Researcher: The target is a RiboL-PSP-HEPN domain-containing protein from Alphaproteobacteria, possibly just one domain of it.

Target sequence: MPADIETFYASHKAVVDFLIANEQPSFASDTNNNFRRSLVLAIASSFEHEISGIIAEIPRVHANANPIVVGLVEQKVIPRQYHTYFDWEKKNANKFFAMFGSEYAELAKSRVAADGDLDQAVKDFLALGDTRNRLVHLDYVNFDIEKTPDDIIAMYRSARKFVGFLRETLLKAADGDTEVEPAAAT

Starting minibinder: MVKIKSIEVGDFLGEGEAEYKGKKISVHMVFFNDDGNIMYQPYLAVVNGIPMPVSKEILAKRNLSPLDKAIKEVGEEAVEAYKKYLEEKRR

Folding the sequences together gives this model.
Amino acid sequence: MPADIETFYASHKAVVDFLIANEQPSFASDTNNNFRRSLVLAIASSFEHEISGIIAEIPRVHANANPIVVGLVEQKVIPRQYHTYFDWEKKNANKFFAMFGSEYAELAKSRVAADGDLDQAVKDFLALGDTRNRLVHLDYVNFDIEKTPDDIIAMYRSARKFVGFLRETLLKAADGDTEVEPAAAT
Amino acid sequence: MVKIKSIEVGDFLGEGEAEYKGKKISVHMVFFNDDGNIMYQPYLAVVNGIPMPVSKEILAKRNLSPLDKAIKEVGEEAVEAYKKYLEEKRR
């Protein structure tokens, strides 16, 4: 079983190559067409898992794993809420940034404005999520993904910068604090 | 009747192995969340080492072959294992 999106993508290309090499071009074509949908769903699920995991870690990093704060986050902030965190049709993640207060929102907006690659990563992240939402909520048979698997994986690689940015800015403890209290001490 | 041999799940991918009428089946899938409902999208089925067509659309058809029914059962068992995996991660 693949462990990540890159390995998942590589294993799919190997299956398509195998089918072509064994003179199954119709099956290879169908497999590759189906893979676009599976790849978008996998990417979106991976990001949902990672971002929900980032949010779940916030009480540990910033609130000393206080069980009331952990409970609030795990019971009200995360379950069934992920898709409400973003305006998927927009070109910015400002709705998400605002969840963490005005100071964080100003930091995040300033960083995106100053970094063209990060700005593109936000756009690619939102576009992938919008595509996923259309797959889940519209007639799946009538919704066509025009991007190739290579285009989709390129958008994923760009969008990784946004997820990395969230991890860096939301989970960065004050210097030195995290190393003083390892998990084994609690 | 399909006999489940193993289910392996990760954060967003799953794999089920089974036997059906002497044939070895593996089903590979993506898990996703639809408003709190855990769903799956199968993307690869292998029967006796040979890749077979599979998708959510194929498995949604009314007149499934017995083999496609077995594949669907593997997918459904993997979803249940994935739900347990998610619950255990939240403890």
């Amino acid at each position: 079983m693949p462990a990540d999106i890159e390995t998942f993508y590589a294993s799919h290309k190997a299956v398509v190559d195998f089918l072509i090499a064994n003179e199954q071009p119709s099956f290879a074509s169908d497999t590759n067409n189906n893979f676009r949908r599976s790849l978008v769903l996998a990417i979106a699920s991976s990001f949902e898992h990672e971002i929900s995991g980032i949010i779940a870690e916030i009480p540990r990093v910033h609130a000393n794993a206080n069980p009331i704060v952990v409970g609030l986050v795990e019971q009200k902030v995360i379950p069934r809420q992920y898709h409400t965190y973003f305006d998927w049709e927009k070109k910015n993640a400002n709705k998400f940034f605002a969840m963490f207060g005005s100071e964080y929102a100003e930091l995040a907006k300033s960083r995106v404005a100053a970094d063209g690659d990060l700005d593109q990563a936000v756009k690619d992240f939102l576009a992938l999520g919008d595509t996923r939402n259309r797959l889940v909520h519209l007639d799946y048979v009538n919704f066509d993904i025009e991007k190739t698997p290579d285009d989709i994986i390129a958008m994923y690689r760009s969008a990784r910068k946004f997820v990395g940015f969230l991890r860096e800015t939301l989970l960065k403890a004050a210097d030195g604090d995290t190393e003083v209290e390892p998990a084994a001490a609690t | 009747m399909v006999k489940i041999k193993s289910i392996e799940v990760g954060d967003f991918l799953g794999e089920g192995e089974a036997e059906y009428k002497g044939k070895k089946i593996s089903v590979h899938m993506v898990f996703f969340n639809d408003d709190g409902n855990i769903m799956y999208q199968p993307y690869l089925a292998v029967v006796n080492g040979i890749p077979m067509p599979v998708s959510k659309e194929i498995l949604a058809k009314r007149n499934l072959s017995p083999l496609d029914k077995a594949i669907k059962e593997v997918g459904e068992e993997a979803v249940e294992a994935y739900k347990k995996y998610l619950e255990e991660k939240r403890r």

Modeller: However plausible they look, all the structures and binding effects here are predictions, not measurements.

Researcher: The first round changes L to E at position 13, in the binder's second strand. What happens?

Modeller: It is expected to hurt. L13 rests against the target's M1, P2 and F8, whereas glutamate reaches only M1. The binder's E15 also loses its hydrogen bond to the backbone of target M1. A charged group is probably a poor match for this nonpolar patch, so leucine stays.

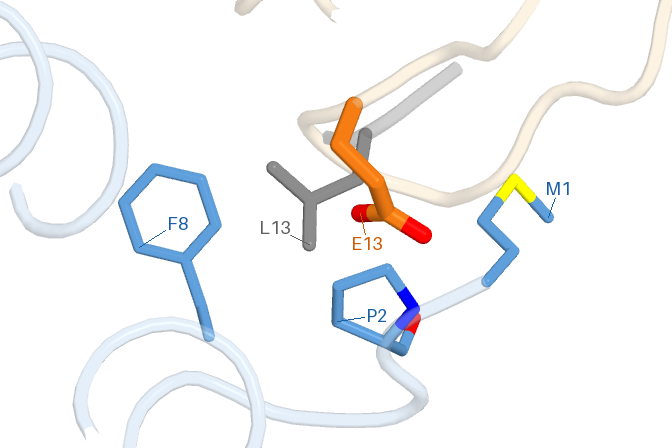
L to E at position 13 beside target M1, P2 and F8, with the old side chain gray, the new one orange and target residues blue. Each close-up shows one of several predicted models, with close polar atoms joined by dashes; the text counts only contacts that most of the models share.

Researcher: What about V to K at position 9, in the first strand?

Modeller: That is also expected to hurt. Valine only grazes target M1, and lysine makes no lasting contact, while the binder's Q41 comes away from target S38. Valine favors strands, so the cost may lie in the binder's own fold, but the contacts leave this open.

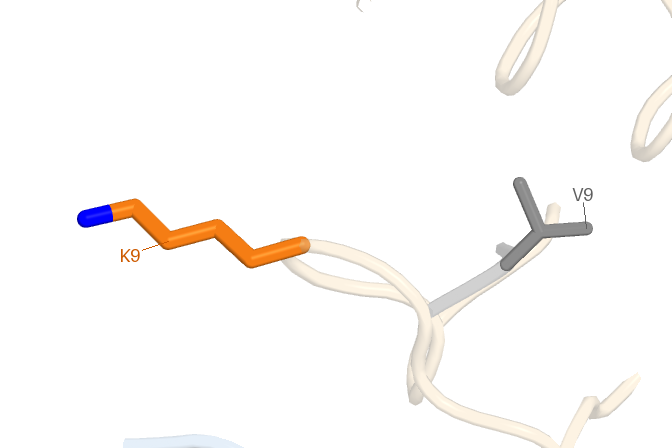
V to K at position 9, with the old binder overlaid on the new pose and no target residue near enough to draw.

Researcher: And Y to S at position 43, in the fourth strand?

Modeller: This change is expected to help, and it enters the parent sequence. Both side chains touch target F8. With serine, the binder's V30 reaches F8 too, its P51 trades target F27 for V15, and its L59 meets target Y140, although some contact with target M1 is lost. Removing the bulky ring may let the sheet settle more comfortably against the target's helices.

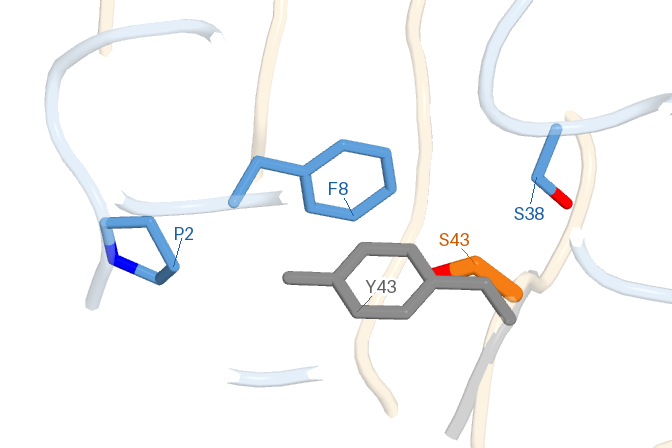
Y to S at position 43, with target P2, F8 and S38.

Researcher: How does V to M at position 30, in the third strand, fare?

Modeller: It is expected to hurt badly. V30 nestles among target F8, S38, L41 and A42. With methionine, the complex has no reliable predicted arrangement, so its contacts can't be interpreted. The likeliest explanation is that this space fits a short, branched side chain and has no room for a longer one. Valine remains.

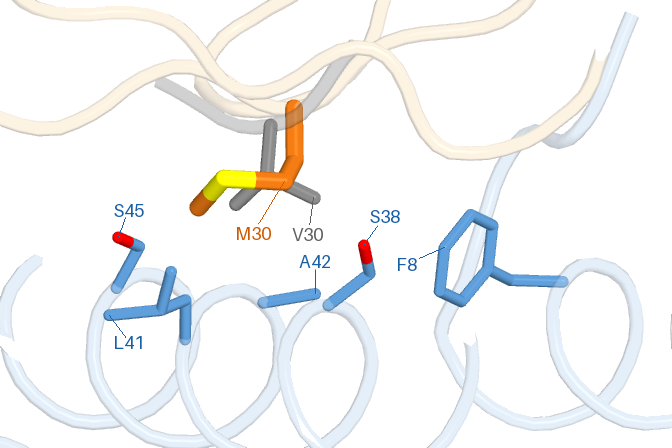
V to M at position 30, with target F8, S38, L41, A42 and S45.

Researcher: Suppose we change Q to I at position 41, in the fourth strand.

Modeller: Predicted binding is about the same. Isoleucine lies against target L41 and Y140, just as glutamine does. Nearby, the binder's S43 gains a hydrogen bond to target H12, and its L44 touches that histidine too, without a net benefit. A more hydrophobic side chain is apparently not enough here, and the parent sequence keeps glutamine.

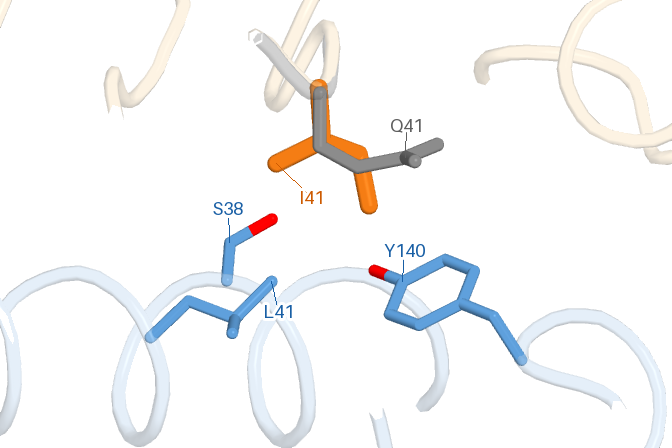
Q to I at position 41, with target S38, L41 and Y140.

Researcher: What does R to K at position 90, in the second helix, do?

Modeller: It is expected to be neutral. Neither side chain holds a contact with the target, and the positive charge is preserved, so the interface has little to respond to. The change is not kept.

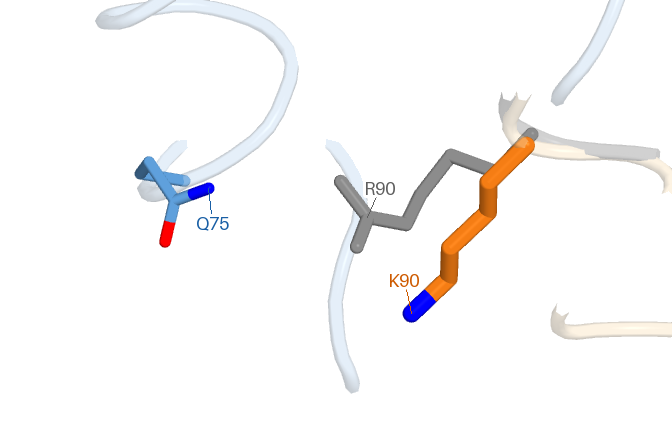
R to K at position 90, with target Q75.

Researcher: Back at position 41, what about Q to H?

Modeller: Histidine is expected to help, and it joins S43 in the parent sequence. It retains glutamine's contacts with target L41 and Y140, adds packing against R37 and S38, and hydrogen-bonds to N34, S38 and Y140. The backbone of binder P42 also bonds to target N34.

The contacts from binder S43 and L44 to target H12 appear again, but isoleucine brings those without a gain. The advantage therefore seems to come from a flat ring with polar nitrogens, which can both pack and hydrogen-bond in this partly polar site.

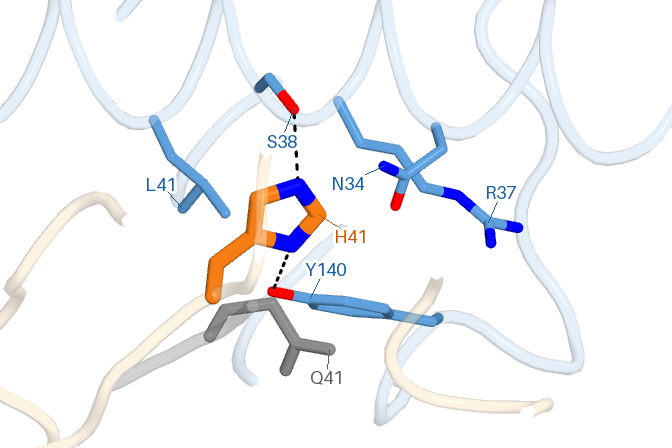
Q to H at position 41, with target N34, R37, S38, L41 and Y140.

Researcher: Next is I to E at position 58, in the first helix.

Modeller: We expect that to hurt, so isoleucine stays. Neither residue has a stable contact with the target, which leaves the result unexplained by the interface. Isoleucine may help hold this helix in place within the binder.

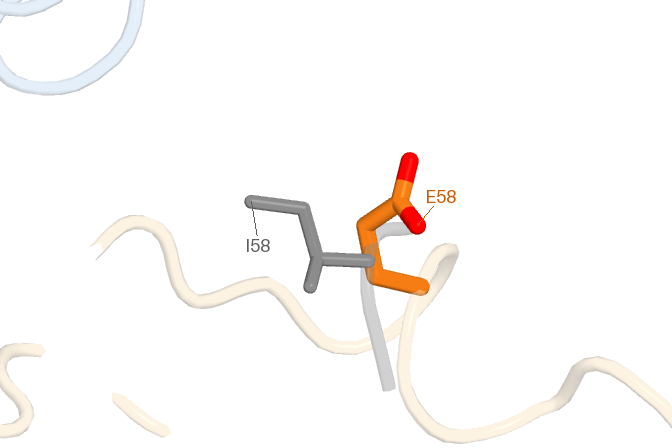
I to E at position 58, with no target residue within drawing range.

Researcher: How about I to F at position 50, in a loop?

Modeller: Little difference is expected. Isoleucine has no regular partner on the target, while phenylalanine reaches F18, L19, Q24 and F27, and binder P53 meets target D30. However, the hydrogen bond from binder S43 to target H12 disappears. The gains and the loss may cancel, showing that a broader interface need not be a better one. The parent sequence is unchanged.

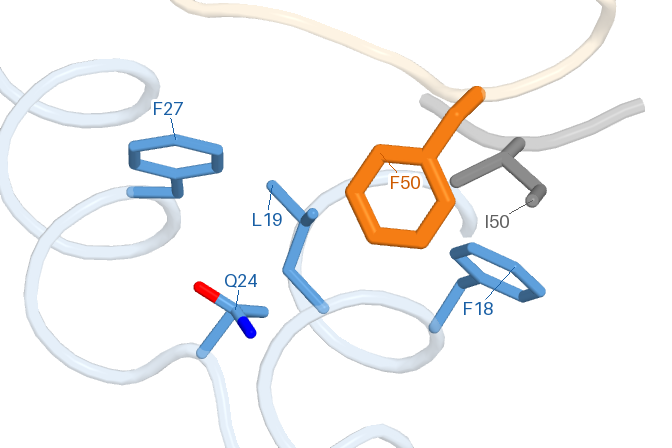
I to F at position 50, with target F18, L19, Q24 and F27.

Researcher: Does K to E at position 89, in the second helix, matter?

Modeller: This charge reversal is expected to be neutral, and it is not carried forward. In the parent sequence, lysine only brushes target H49, and glutamate has no consistent contact. Binder L13 regains target M1 as binder L44 leaves target H12. Position 89 seems too peripheral for its charge to count.

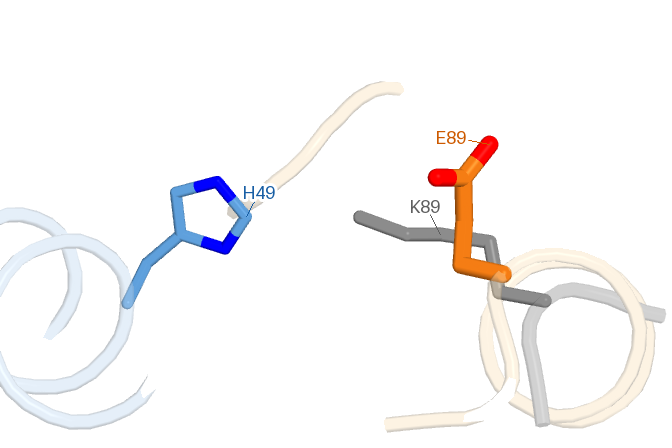
K to E at position 89, with target H49.

Researcher: What follows from F to N at position 32, in the third strand?

Modeller: It is expected to hurt. Phenylalanine covers target L41 and V136. Asparagine keeps L41 and hydrogen-bonds to target S45, but gives up V136. Binder D34 gains a salt bridge to target R132, while the backbone of binder N33 loses its bond to that arginine, and binder H41 loses its bonds to target N34 and S38. The new polar contacts apparently cannot replace a well-fitted ring and the bonds around it, so F32 is retained.

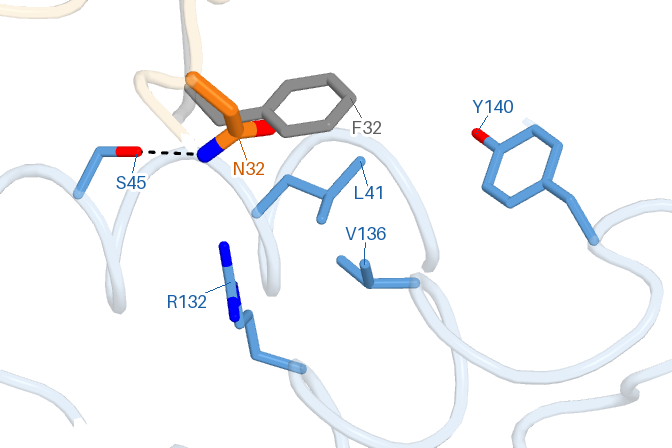
F to N at position 32, with target L41, S45, R132, V136 and Y140.

Researcher: And E to Y at position 8, in the first strand?

Modeller: Tyrosine is expected to hurt, and glutamate stays. The ring leans on target M1, which glutamate hardly reaches, but binder S43 and L44 both lose their hold on target H12. Extra contact with the end of a chain, which is often mobile, may be worth little and may pull the binder slightly out of position.

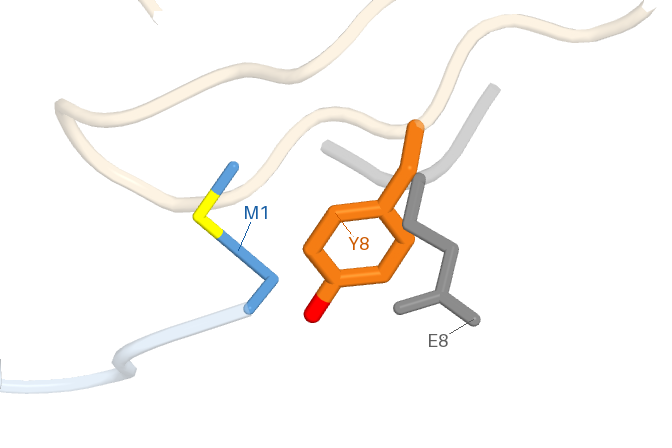
E to Y at position 8, with target M1.

Researcher: What about S to R at position 55, in the loop before the first helix?

Modeller: No appreciable change is expected, so the parent sequence keeps serine. It touches target N34, whereas arginine finds no steady partner. Binder A60 gains contact with target V141, binder P51 leaves target F18, and binder K56 comes near the like charge of target R37. These shifts seem to add up to very little.

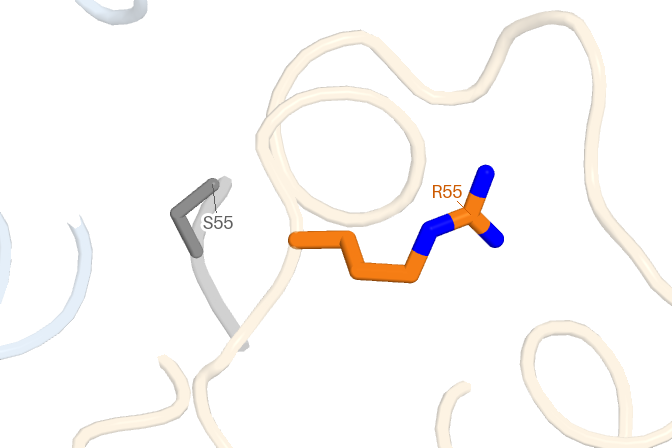
S to R at position 55, with the old binder superimposed on the new pose and no target residue close enough to show.

Researcher: Returning to position 32, how does F to W do?

Modeller: The change is expected to hurt. Tryptophan contacts the same target residues, L41 and V136, but binder D34 comes off V136, and binder L13 and E15 come off target P2 and M1, respectively. The larger ring may prop the sheet away from the target. Together with asparagine, this suggests that the site needs both nonpolar character and the size of phenylalanine, which stays.

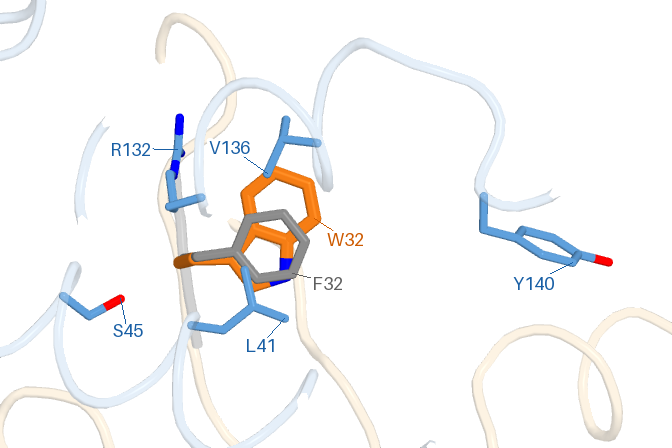
F to W at position 32, with target L41, S45, R132, V136 and Y140.

Researcher: And next door, F to Y at position 31?

Modeller: Even this small addition is expected to hurt, and it is dropped. Both residues hydrogen-bond to target S45 through the backbone, so the contacts don't explain it. Side chains alternate faces along a strand, and this one probably points into the binder, where a hydroxyl could be hard to accommodate.

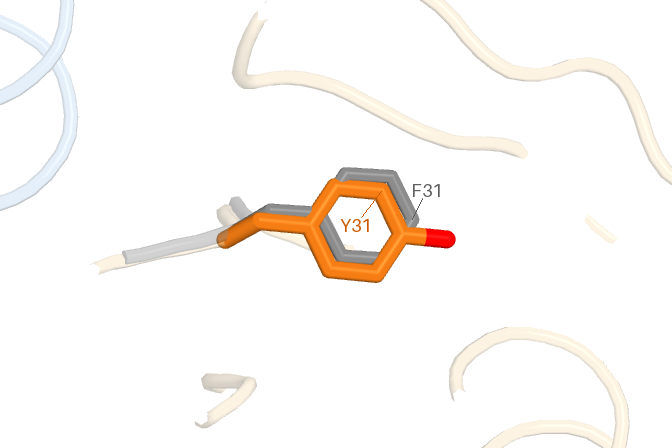
F to Y at position 31, with no target residue near enough to appear.

Researcher: What is the effect of L to D at position 44, in the fourth strand?

Modeller: Aspartate is expected to hurt. Leucine sits against target H12 and V15, while aspartate only skims V15. Being shorter and charged, it probably covers this surface poorly, and it is also less suited to a strand. Leucine is kept.

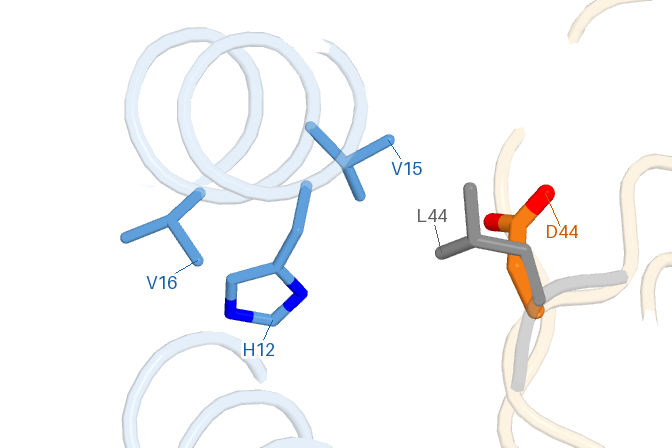
L to D at position 44, with target H12, V15 and V16.

Researcher: Which design comes out best overall?

Modeller: The one carrying Y to S at position 43 and Q to H at position 41. It is predicted to bind far better than the starting design, with a confidently modelled interface.

Final sequence: MVKIKSIEVGDFLGEGEAEYKGKKISVHMVFFNDDGNIMYHPSLAVVNGIPMPVSKEILAKRNLSPLDKAIKEVGEEAVEAYKKYLEEKRR

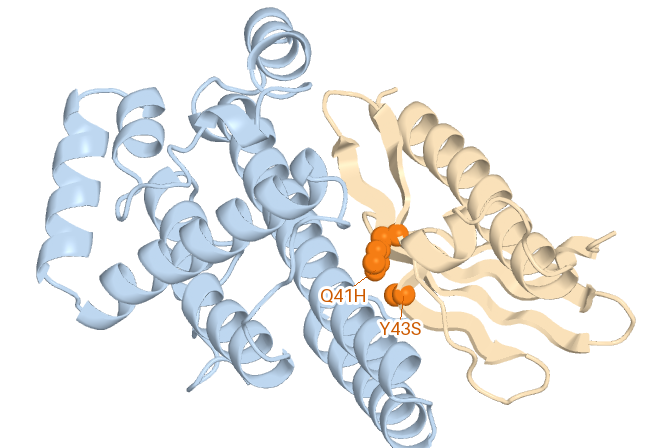
The whole final complex, with the target pale blue, the binder pale orange and the side chains that differ from the start as orange spheres.

Researcher: So what does this target want from a binder?

Modeller: The predictions favor a sheet with closely fitted nonpolar side chains. That means leucine at binder position 13 for target P2 and F8, compact valine at 30 for F8, L41 and A42, phenylalanine at 32 for L41 and V136, and leucine at 44 for H12 and V15. They also favor a small serine at binder position 43, beside target F8 and H12, and histidine at 41 to hydrogen-bond with target N34, S38 and Y140.

Around this core, binder F12 and P51 add packing, the backbones of binder F31 and N33 bond to target S45 and R132, and binder K56 and E57 form salt bridges with target D139 and R37, though no round isolates their value.

The predictions argue against negative charge at binder positions 13 and 44, extra bulk at 8, 30, 32 and 43, and a small polar residue at 32. They also favor preserving binder V9, F31 and I58, whose side chains may matter through the fold despite having little or no contact with the target.